# Side-chain chemistry of a nanobody against a heavy-metal-associated domain

The site on this heavy-metal-associated domain-containing protein, from an unclassified Thiobacillus, poses a problem of mixed chemistry. Acidic side chains and an arginine flank a histidine and a pair of cysteines, so a binder must accommodate opposite charges while covering the surface between them. All structures and binding effects described here come from computation, not experiment.

Target sequence: MTKLIRFQVIGEERMHCASCEARVVLGLRRLPGVRDVHASAQTQQISVSVDSGPVTSEQLQEKLLELGYRAEPVARDH

Starting nanobody (VHH): QVQLQESGGGLVQAGGSLRLSCAASGNITSSNTMGWYRQAPGKEREFVAGIQSNGDTGYADSVKGRFTISRDNAKNTVYLQMNSLKPEDTAVYYCAVGNAIGSFARRFMDYWGQGTQVTVSS

Co-folded model of the target and the binder:
């Protein structure tokens, strides 16, 4: 089953345009086990669909930082 | 090497307008980002507006609807039209160029201008 992991961008550096969204999508899709990525400059949210692979939310978060964005996982309770 | 020459700063009354220009000379990659950043006294340099070589633009929330960025790729020049200026817009405005697209983050800007003062009086 595919698992959904969501992030909220929280730092000063924000996505502002389609090129920013594309950079995030392409960067995260290179990680093994990532099926699909959606990034929105409108909401500053990033959603990552992952397979049963070794990729963790911490690895995704670190990749986001490498791409220029500080982001925190969104709690799944809601 | 890339050199940036800014112009257009000055003193203006609240509600007024200014147009900043920044000409880049030197060896710039075809995929690049140009932008404007500002620093008020005692504050960190913050993003104002940016434009990618493909035409995509971005604005800080505080300036949306009031500021417009544009570029002339033939001249490697970026412009910032600042309308409805407020005292809170008072800062040194810096032009910057980065050799890649997809981010307006300060750390990805490779070259910076000397800055031009914008002062908005109430």
């Amino acid at each position: 089953m595919t698992k959904l992991i969501r992030f909220q961008v929280i730092g000063e550096e924000r996505m502002h345009c389609a090129s920013c969204e594309a950079r995030v999508v392409l960067g995260l899709r290179r990680l093994p086990g990532v099926r699909d990525v959606h990034a929105s400059a409108q909401t500053q949210q990033i959603s990552v669909s992952v397979d049963s692979g070794p990729v963790t939310s911490e690895q995704l978060q670190e990749k986001l930082l490498e791409l220029g964005y500080r982001a925190e996982p969104v709690a799944r309770d809601h | 090497q890339v050199q940036l020459q800014e112009s257009g700063g000055g003193l203006v009354q609240a509600g007024g307008s200014l147009r900043l220009s920044c000409a880049a000379s030197g060896n710039i990659t075809s995929s690049n980002t140009m932008g404007w950043y500002r620093q008020a006294p005692g504050k960190e340099r913050e993003f104002v507006a940016g434009i990618q070589s493909n035409g995509d633009t971005g604005y800080a929330d505080s300036v949306k609807g009031r500021f417009t960025i544009s570029r002339d790729n033939a001249k490697n020049t970026v412009y910032l039209q600042m309308n409805s200026l407020k005292p809170e817009d008072t800062a040194v405005y810096y032009c910057a160029v980065g050799n890649a697209i997809g981010s307006f983050a300060r750390r990805f800007m490779d070259y910076w201008g000397q800055g031009t003062q914008v002062t908005v009086s109430s």

Numbering is sequential along each chain. The target presents loop residues E12, E13, H16, C17, G68 and Y69, and helical residues A18, S19, C20, R23, E66 and L67. Every mutation is in the nanobody, and each mutant is built on and compared with the template, the best design so far.

## 1. I101→F and S103→A

This CDR3 mutant is expected to be a stronger binder than the starting design, and it becomes the template. I101 only grazes target S19 and R23, whereas F101 rests against S19. Likewise, A103 settles against target R23, which S103 merely brushes. A broad ring and a small nonpolar side chain plausibly fit this helix more closely, although their contributions cannot be separated.

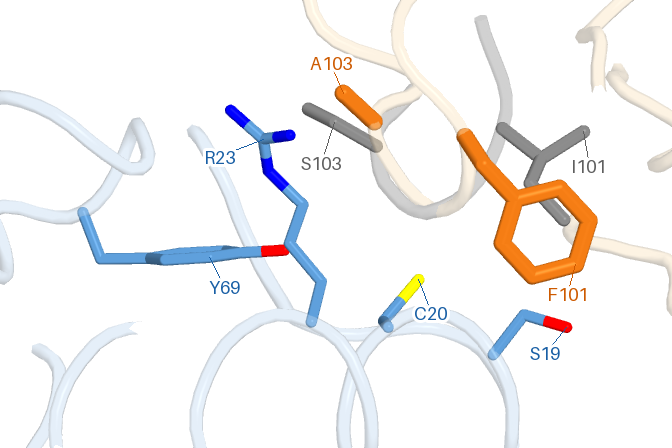
I101→F and S103→A near target S19, C20, R23 and Y69, with old side chains gray, new ones orange and target residues blue. These views use one predicted model apiece and draw its polar contacts as dashes; only those that persist from model to model count as bonds in the text.

## 2. A105→N and D110→N

Predicted binding is essentially unchanged, so the template stays. In CDR3, N105 keeps the alanine's contact with target E13 and adds a hydrogen bond to it, while position 110 has no lasting contact in either form. The added bond brings no evident net benefit, perhaps because it replaces bonds to water.

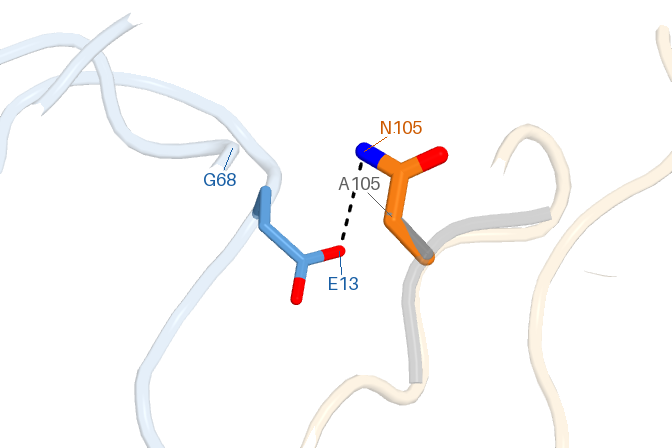
A105→N beside target E13 and G68.

## 3. D56→K, R107→T and F108→V

A far weaker binder is expected, and the mutant is discarded. In the template, D56 of CDR2 touches target C17 and hydrogen-bonds to S19, including its backbone. In CDR3, R107 bonds to the backbone of target L65, and F108 covers L67 and G68. The mutant cannot be placed reliably, so new contacts are unknown. Lysine cannot accept hydrogen bonds as aspartate does, and the other replacements shorten the loop's reach, so any of these could contribute.

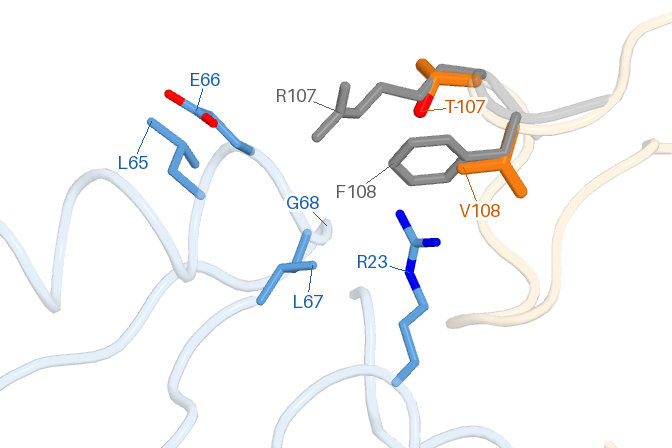
F108→V and R107→T, overlaid on the template's pose, near target R23 and L65 to G68.

## 4. F101→G and A103→S

These mutations are expected to make a much weaker binder, and neither is kept. The template's contacts from F101 to target S19 and from A103 to R23 give way to an uncertain binding mode. Because the starting design tolerates S103, glycine is the likelier cause: it removes the side chain and may loosen CDR3.

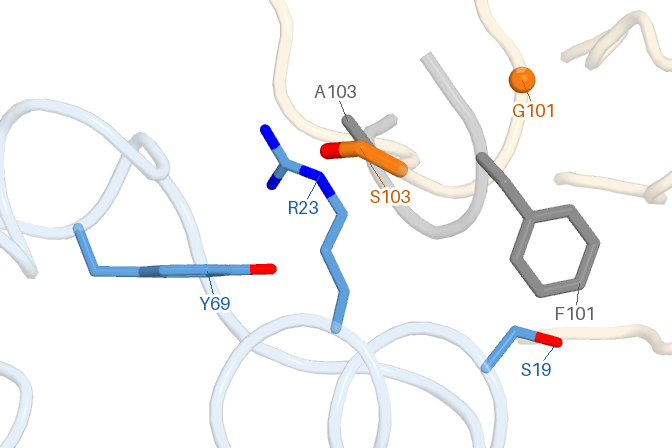
A103→S and F101→G near target S19, R23 and Y69.

## 5. S31→I and A105→N

Here a stronger binder is expected, and both mutations enter the template. Position 31, in CDR1, makes no persistent target contact before or after. N105 lies against target E13 as alanine does, while neighboring R106 gains a salt bridge to E13. Since A105→N also appears in mutant 2 without net benefit, its value may depend on the accompanying mutation, which the contacts do not explain.

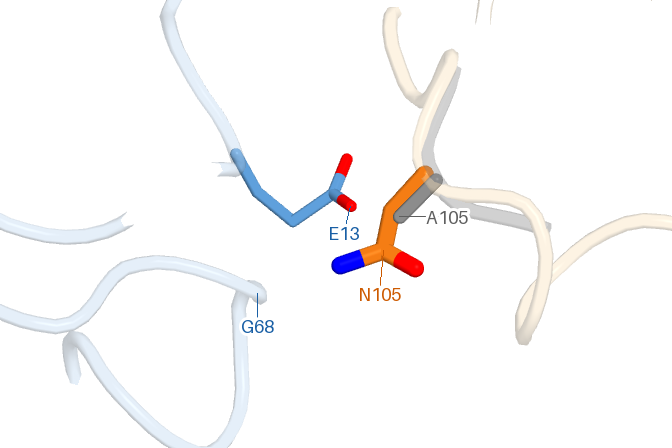
A105→N with target E13 and G68.

## 6. I31→D and N105→A

The mutant is expected to be a weaker binder, leaving the template in place. Position 31 still lacks a steady contact, and A105 still touches target E13. The losses occur nearby: R106 gives up its salt bridge to E13, and R107 its hydrogen bond to the backbone of target E66. Asparagine may help position this part of CDR3, though an indirect effect of D31 remains possible.

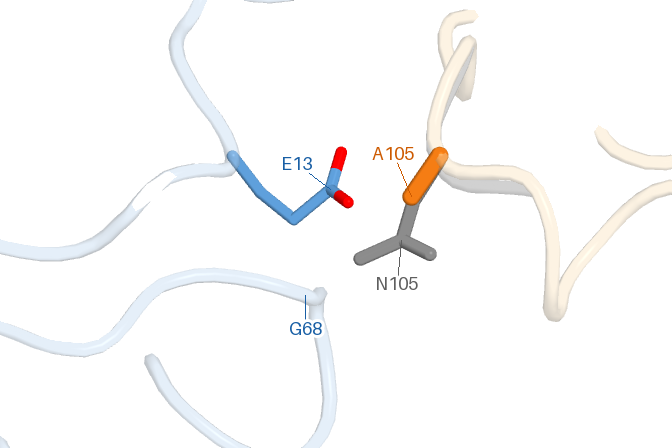
N105→A beside target E13 and G68.

## 7. F101→V, A103→S and N105→A

This combination is also expected to be a weaker binder and is set aside. V101 preserves the backbone hydrogen bond that F101 makes to target R23, but loses the contact with S19. S103 and A105 still meet target R23 and E13, respectively, and binder G102 gains a backbone hydrogen bond to Y69. Valine may be too short to cover S19, but the reversions at 103 and 105 could share the cost.

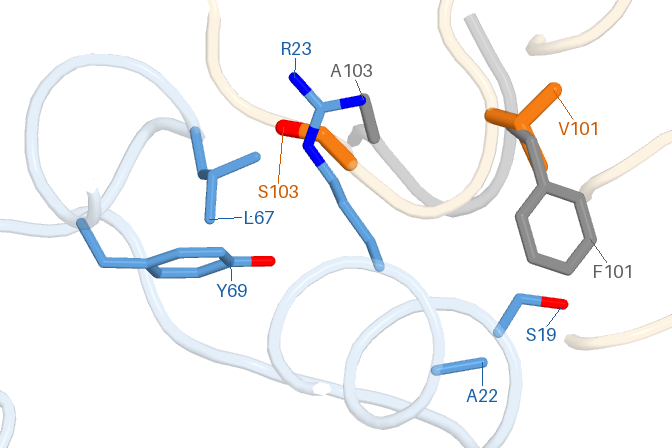
F101→V and A103→S near target S19, R23, L67 and Y69.

## 8. Y59→D, G102→D and N105→E

The prediction is a far weaker binder, and the template is retained. Y59 of CDR2 originally bonds through its backbone to target H16, G102 skims S19, C20, R23 and Y69, and N105 touches E13. No dependable arrangement emerges for the mutant. E105 would put negative charge beside target E13, and D102 would need room where glycine has no side chain.

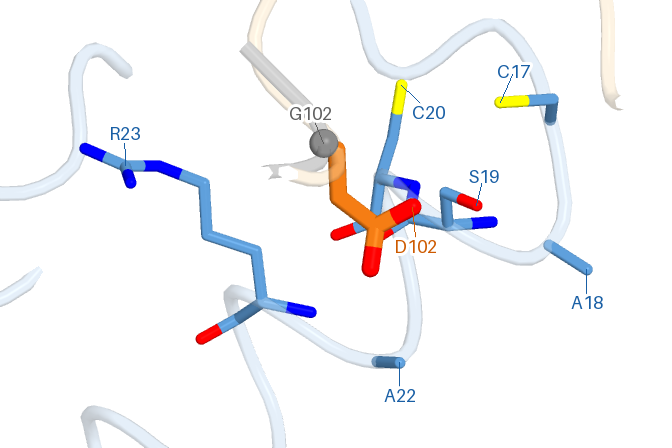
G102→D, overlaid on the template's pose, near target C17, S19, C20 and R23.

## 9. N99→R, A100→V and R107→Q

Together these CDR3 mutations are expected to give a stronger binder, which becomes the template. V100 leans against target R23, which alanine hardly reaches, while position 99 remains without stable contact. Q107 only brushes target G68, surrendering the arginine's bonds to the L65 and E66 backbone, and F101 loses its backbone bond to R23. In exchange, N105 meets target Y69 and R106 gains a backbone hydrogen bond to E13. Closer packing may outweigh the lost bonds, but no single mutation can be credited.

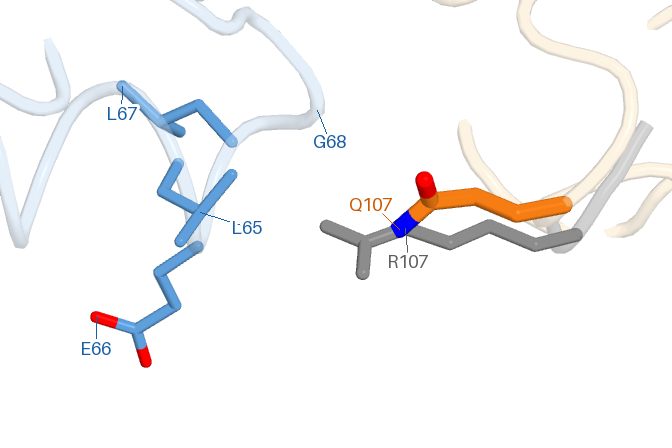
R107→Q beside target L65, E66, L67 and G68.

## 10. V100→I and G102→R

A much weaker binder is expected from this pair, which is not adopted. In the template, V100 contacts target R23 and G102 lies lightly over S19, C20, R23 and Y69; the mutant's position is unresolved. Isoleucine is a modest enlargement, whereas R102 brings bulk and positive charge near R23, making it the more plausible cause.

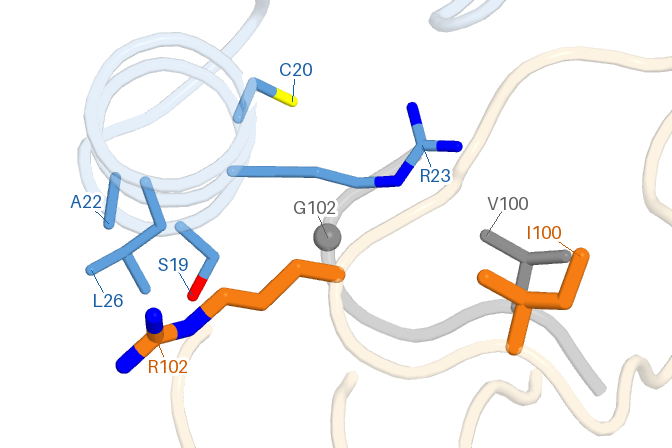
G102→R and V100→I near target S19, C20, R23 and L26.

## 11. F101→E and F108→D

With these mutations the nanobody is expected to be a far weaker binder, so the template stands. F101 normally covers target S19, and F108 covers L67 and G68. The mutant has no trustworthy placement. Replacing the rings with carboxylates probably sacrifices nonpolar contact and makes these surfaces costly to bury.

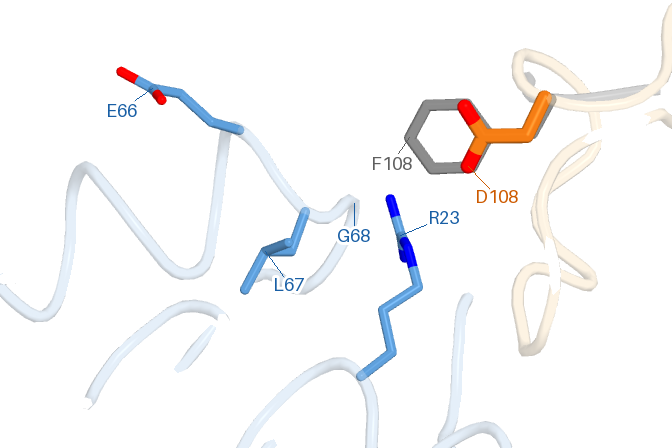
F108→D near target R23, E66, L67 and G68.

## 12. N54→V, G58→Y and G102→S

The expected result is a much weaker binder, and nothing is carried forward. In CDR2, valine cannot reproduce the side-chain hydrogen bonding available to N54, which bonds to target S19. Tyrosine adds bulk where G58 grazes H16 and C17, and even serine may crowd the helix beside position 102. These remain inferences, since the modelled complex is uncertain.

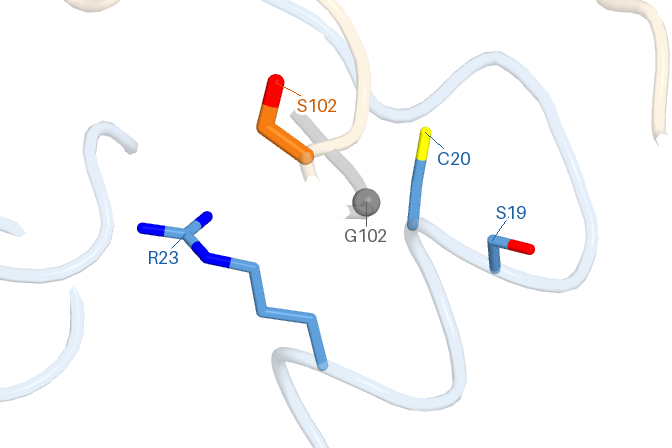
G102→S, overlaid on the template's pose, near target S19, C20 and R23.

## 13. G102→S, N105→D and F108→L

This mutant is expected to be a far weaker binder and is dropped. The template's N105 touches target E13 and Y69 and hydrogen-bonds to Y69 and the G68 backbone. Aspartate lacks the amide donor and may repel E13. Leucine offers target L67 and G68 less surface than F108, and G102 again acquires a side chain. Without a reliable complex, the causes remain entangled.

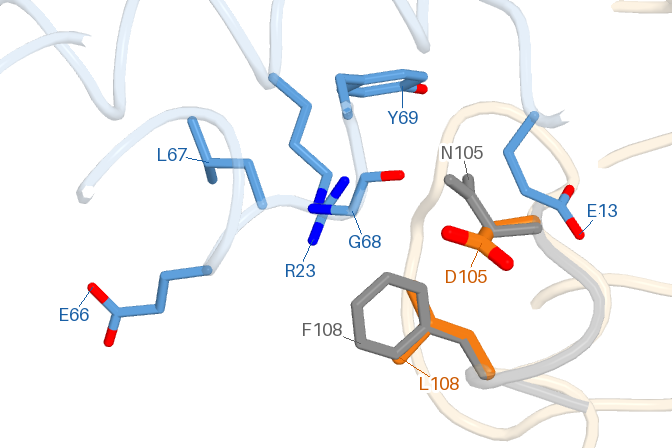
N105→D and F108→L, overlaid on the template's pose, near target E13, L67, G68 and Y69.

## 14. F101→Y and N105→D

Again a much weaker binder is expected, and the template is unchanged. Tyrosine retains the ring that F101 lays against target S19 but adds a hydroxyl, while D105 alters the amide's contacts with E13, G68 and Y69. No convincing binding mode is found. The recurring decline with an acid at 105 points toward repulsion from E13, although the hydroxyl cannot be excluded.

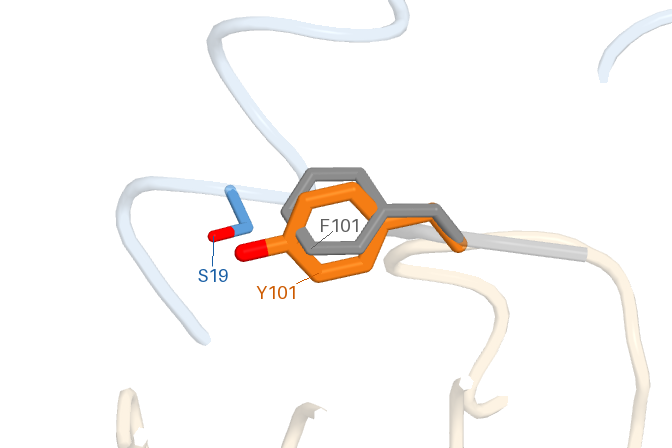
F101→Y, overlaid on the template's pose, beside target S19.

## 15. N54→H, D56→M and A103→W

These substitutions are expected to yield a far weaker binder and are not retained. N54 and D56 both hydrogen-bond to target S19 in the template, and A103 sits against R23. The mutant's contacts cannot be assigned. Methionine cannot replace the carboxylate's bonding, histidine changes the geometry at 54, and tryptophan may overfill the space at 103.

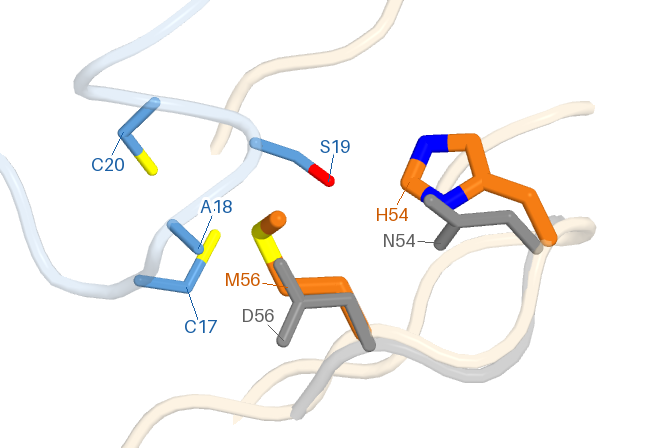
D56→M and N54→H, overlaid on the template's pose, near target C17 to C20.

## 16. Y59→H and F104→D

The mutant is expected to be a much weaker binder, and the template is kept. Y59 now only grazes target H16, whereas F104 of CDR3 spreads across H16, C17 and C20. The mutant's orientation is uncertain, but exchanging that broad ring for a small charged group is the likelier source of the loss.

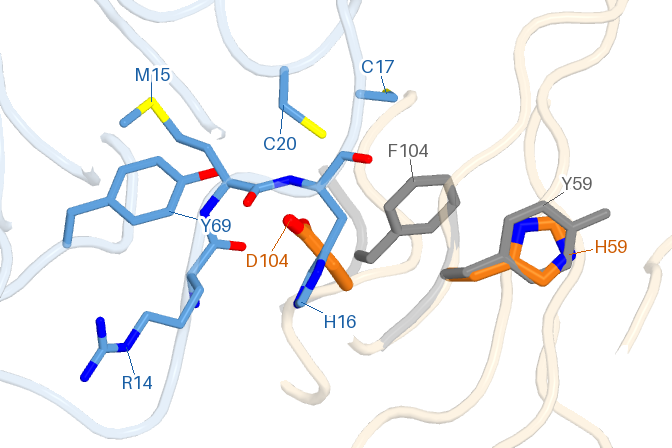
F104→D and Y59→H near target H16, C17, C20 and Y69.

## What the target asks of a binder

The best design overall is mutant 9, carrying S31→I, N99→R, A100→V, I101→F, S103→A, A105→N and R107→Q. Its interface is modelled with confidence, and it is expected to be a far stronger binder than the starting nanobody.

Final sequence: QVQLQESGGGLVQAGGSLRLSCAASGNITSINTMGWYRQAPGKEREFVAGIQSNGDTGYADSVKGRFTISRDNAKNTVYLQMNSLKPEDTAVYYCAVGRVFGAFNRQFMDYWGQGTQVTVSS

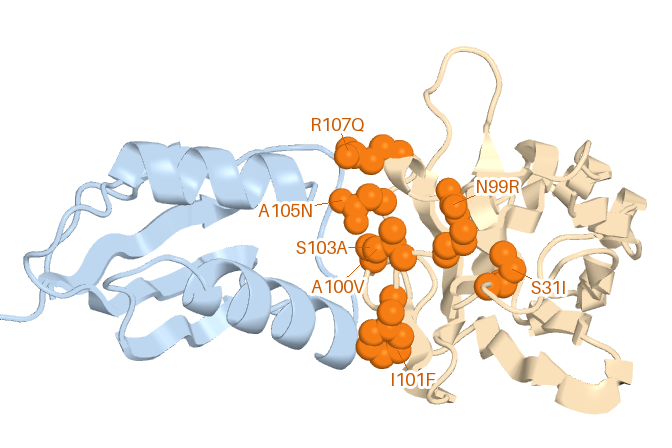
The final complex, with the target pale blue, the binder pale orange and side chains that differ from the start as orange spheres.

The predictions favor aromatic cover from binder F101 on target S19, F104 on H16, C17 and C20, and F108 on L67 and G68, with framework F47 also against H16. Small nonpolar V100 and A103 suit the flank of target R23. Binder N54 and D56 supply hydrogen bonds to S19, a neutral amide at 105 bonds to G68 and Y69, and R106 pairs with the acidic E12 and E13. Arginine at 107 appears dispensable.

Because every mutant combines mutations, these preferences are inferred from patterns. The predictions disfavor adding a side chain at G102, placing an acid at 105, shrinking or charging the CDR3 phenylalanines, and replacing the CDR2 residues that bond to S19.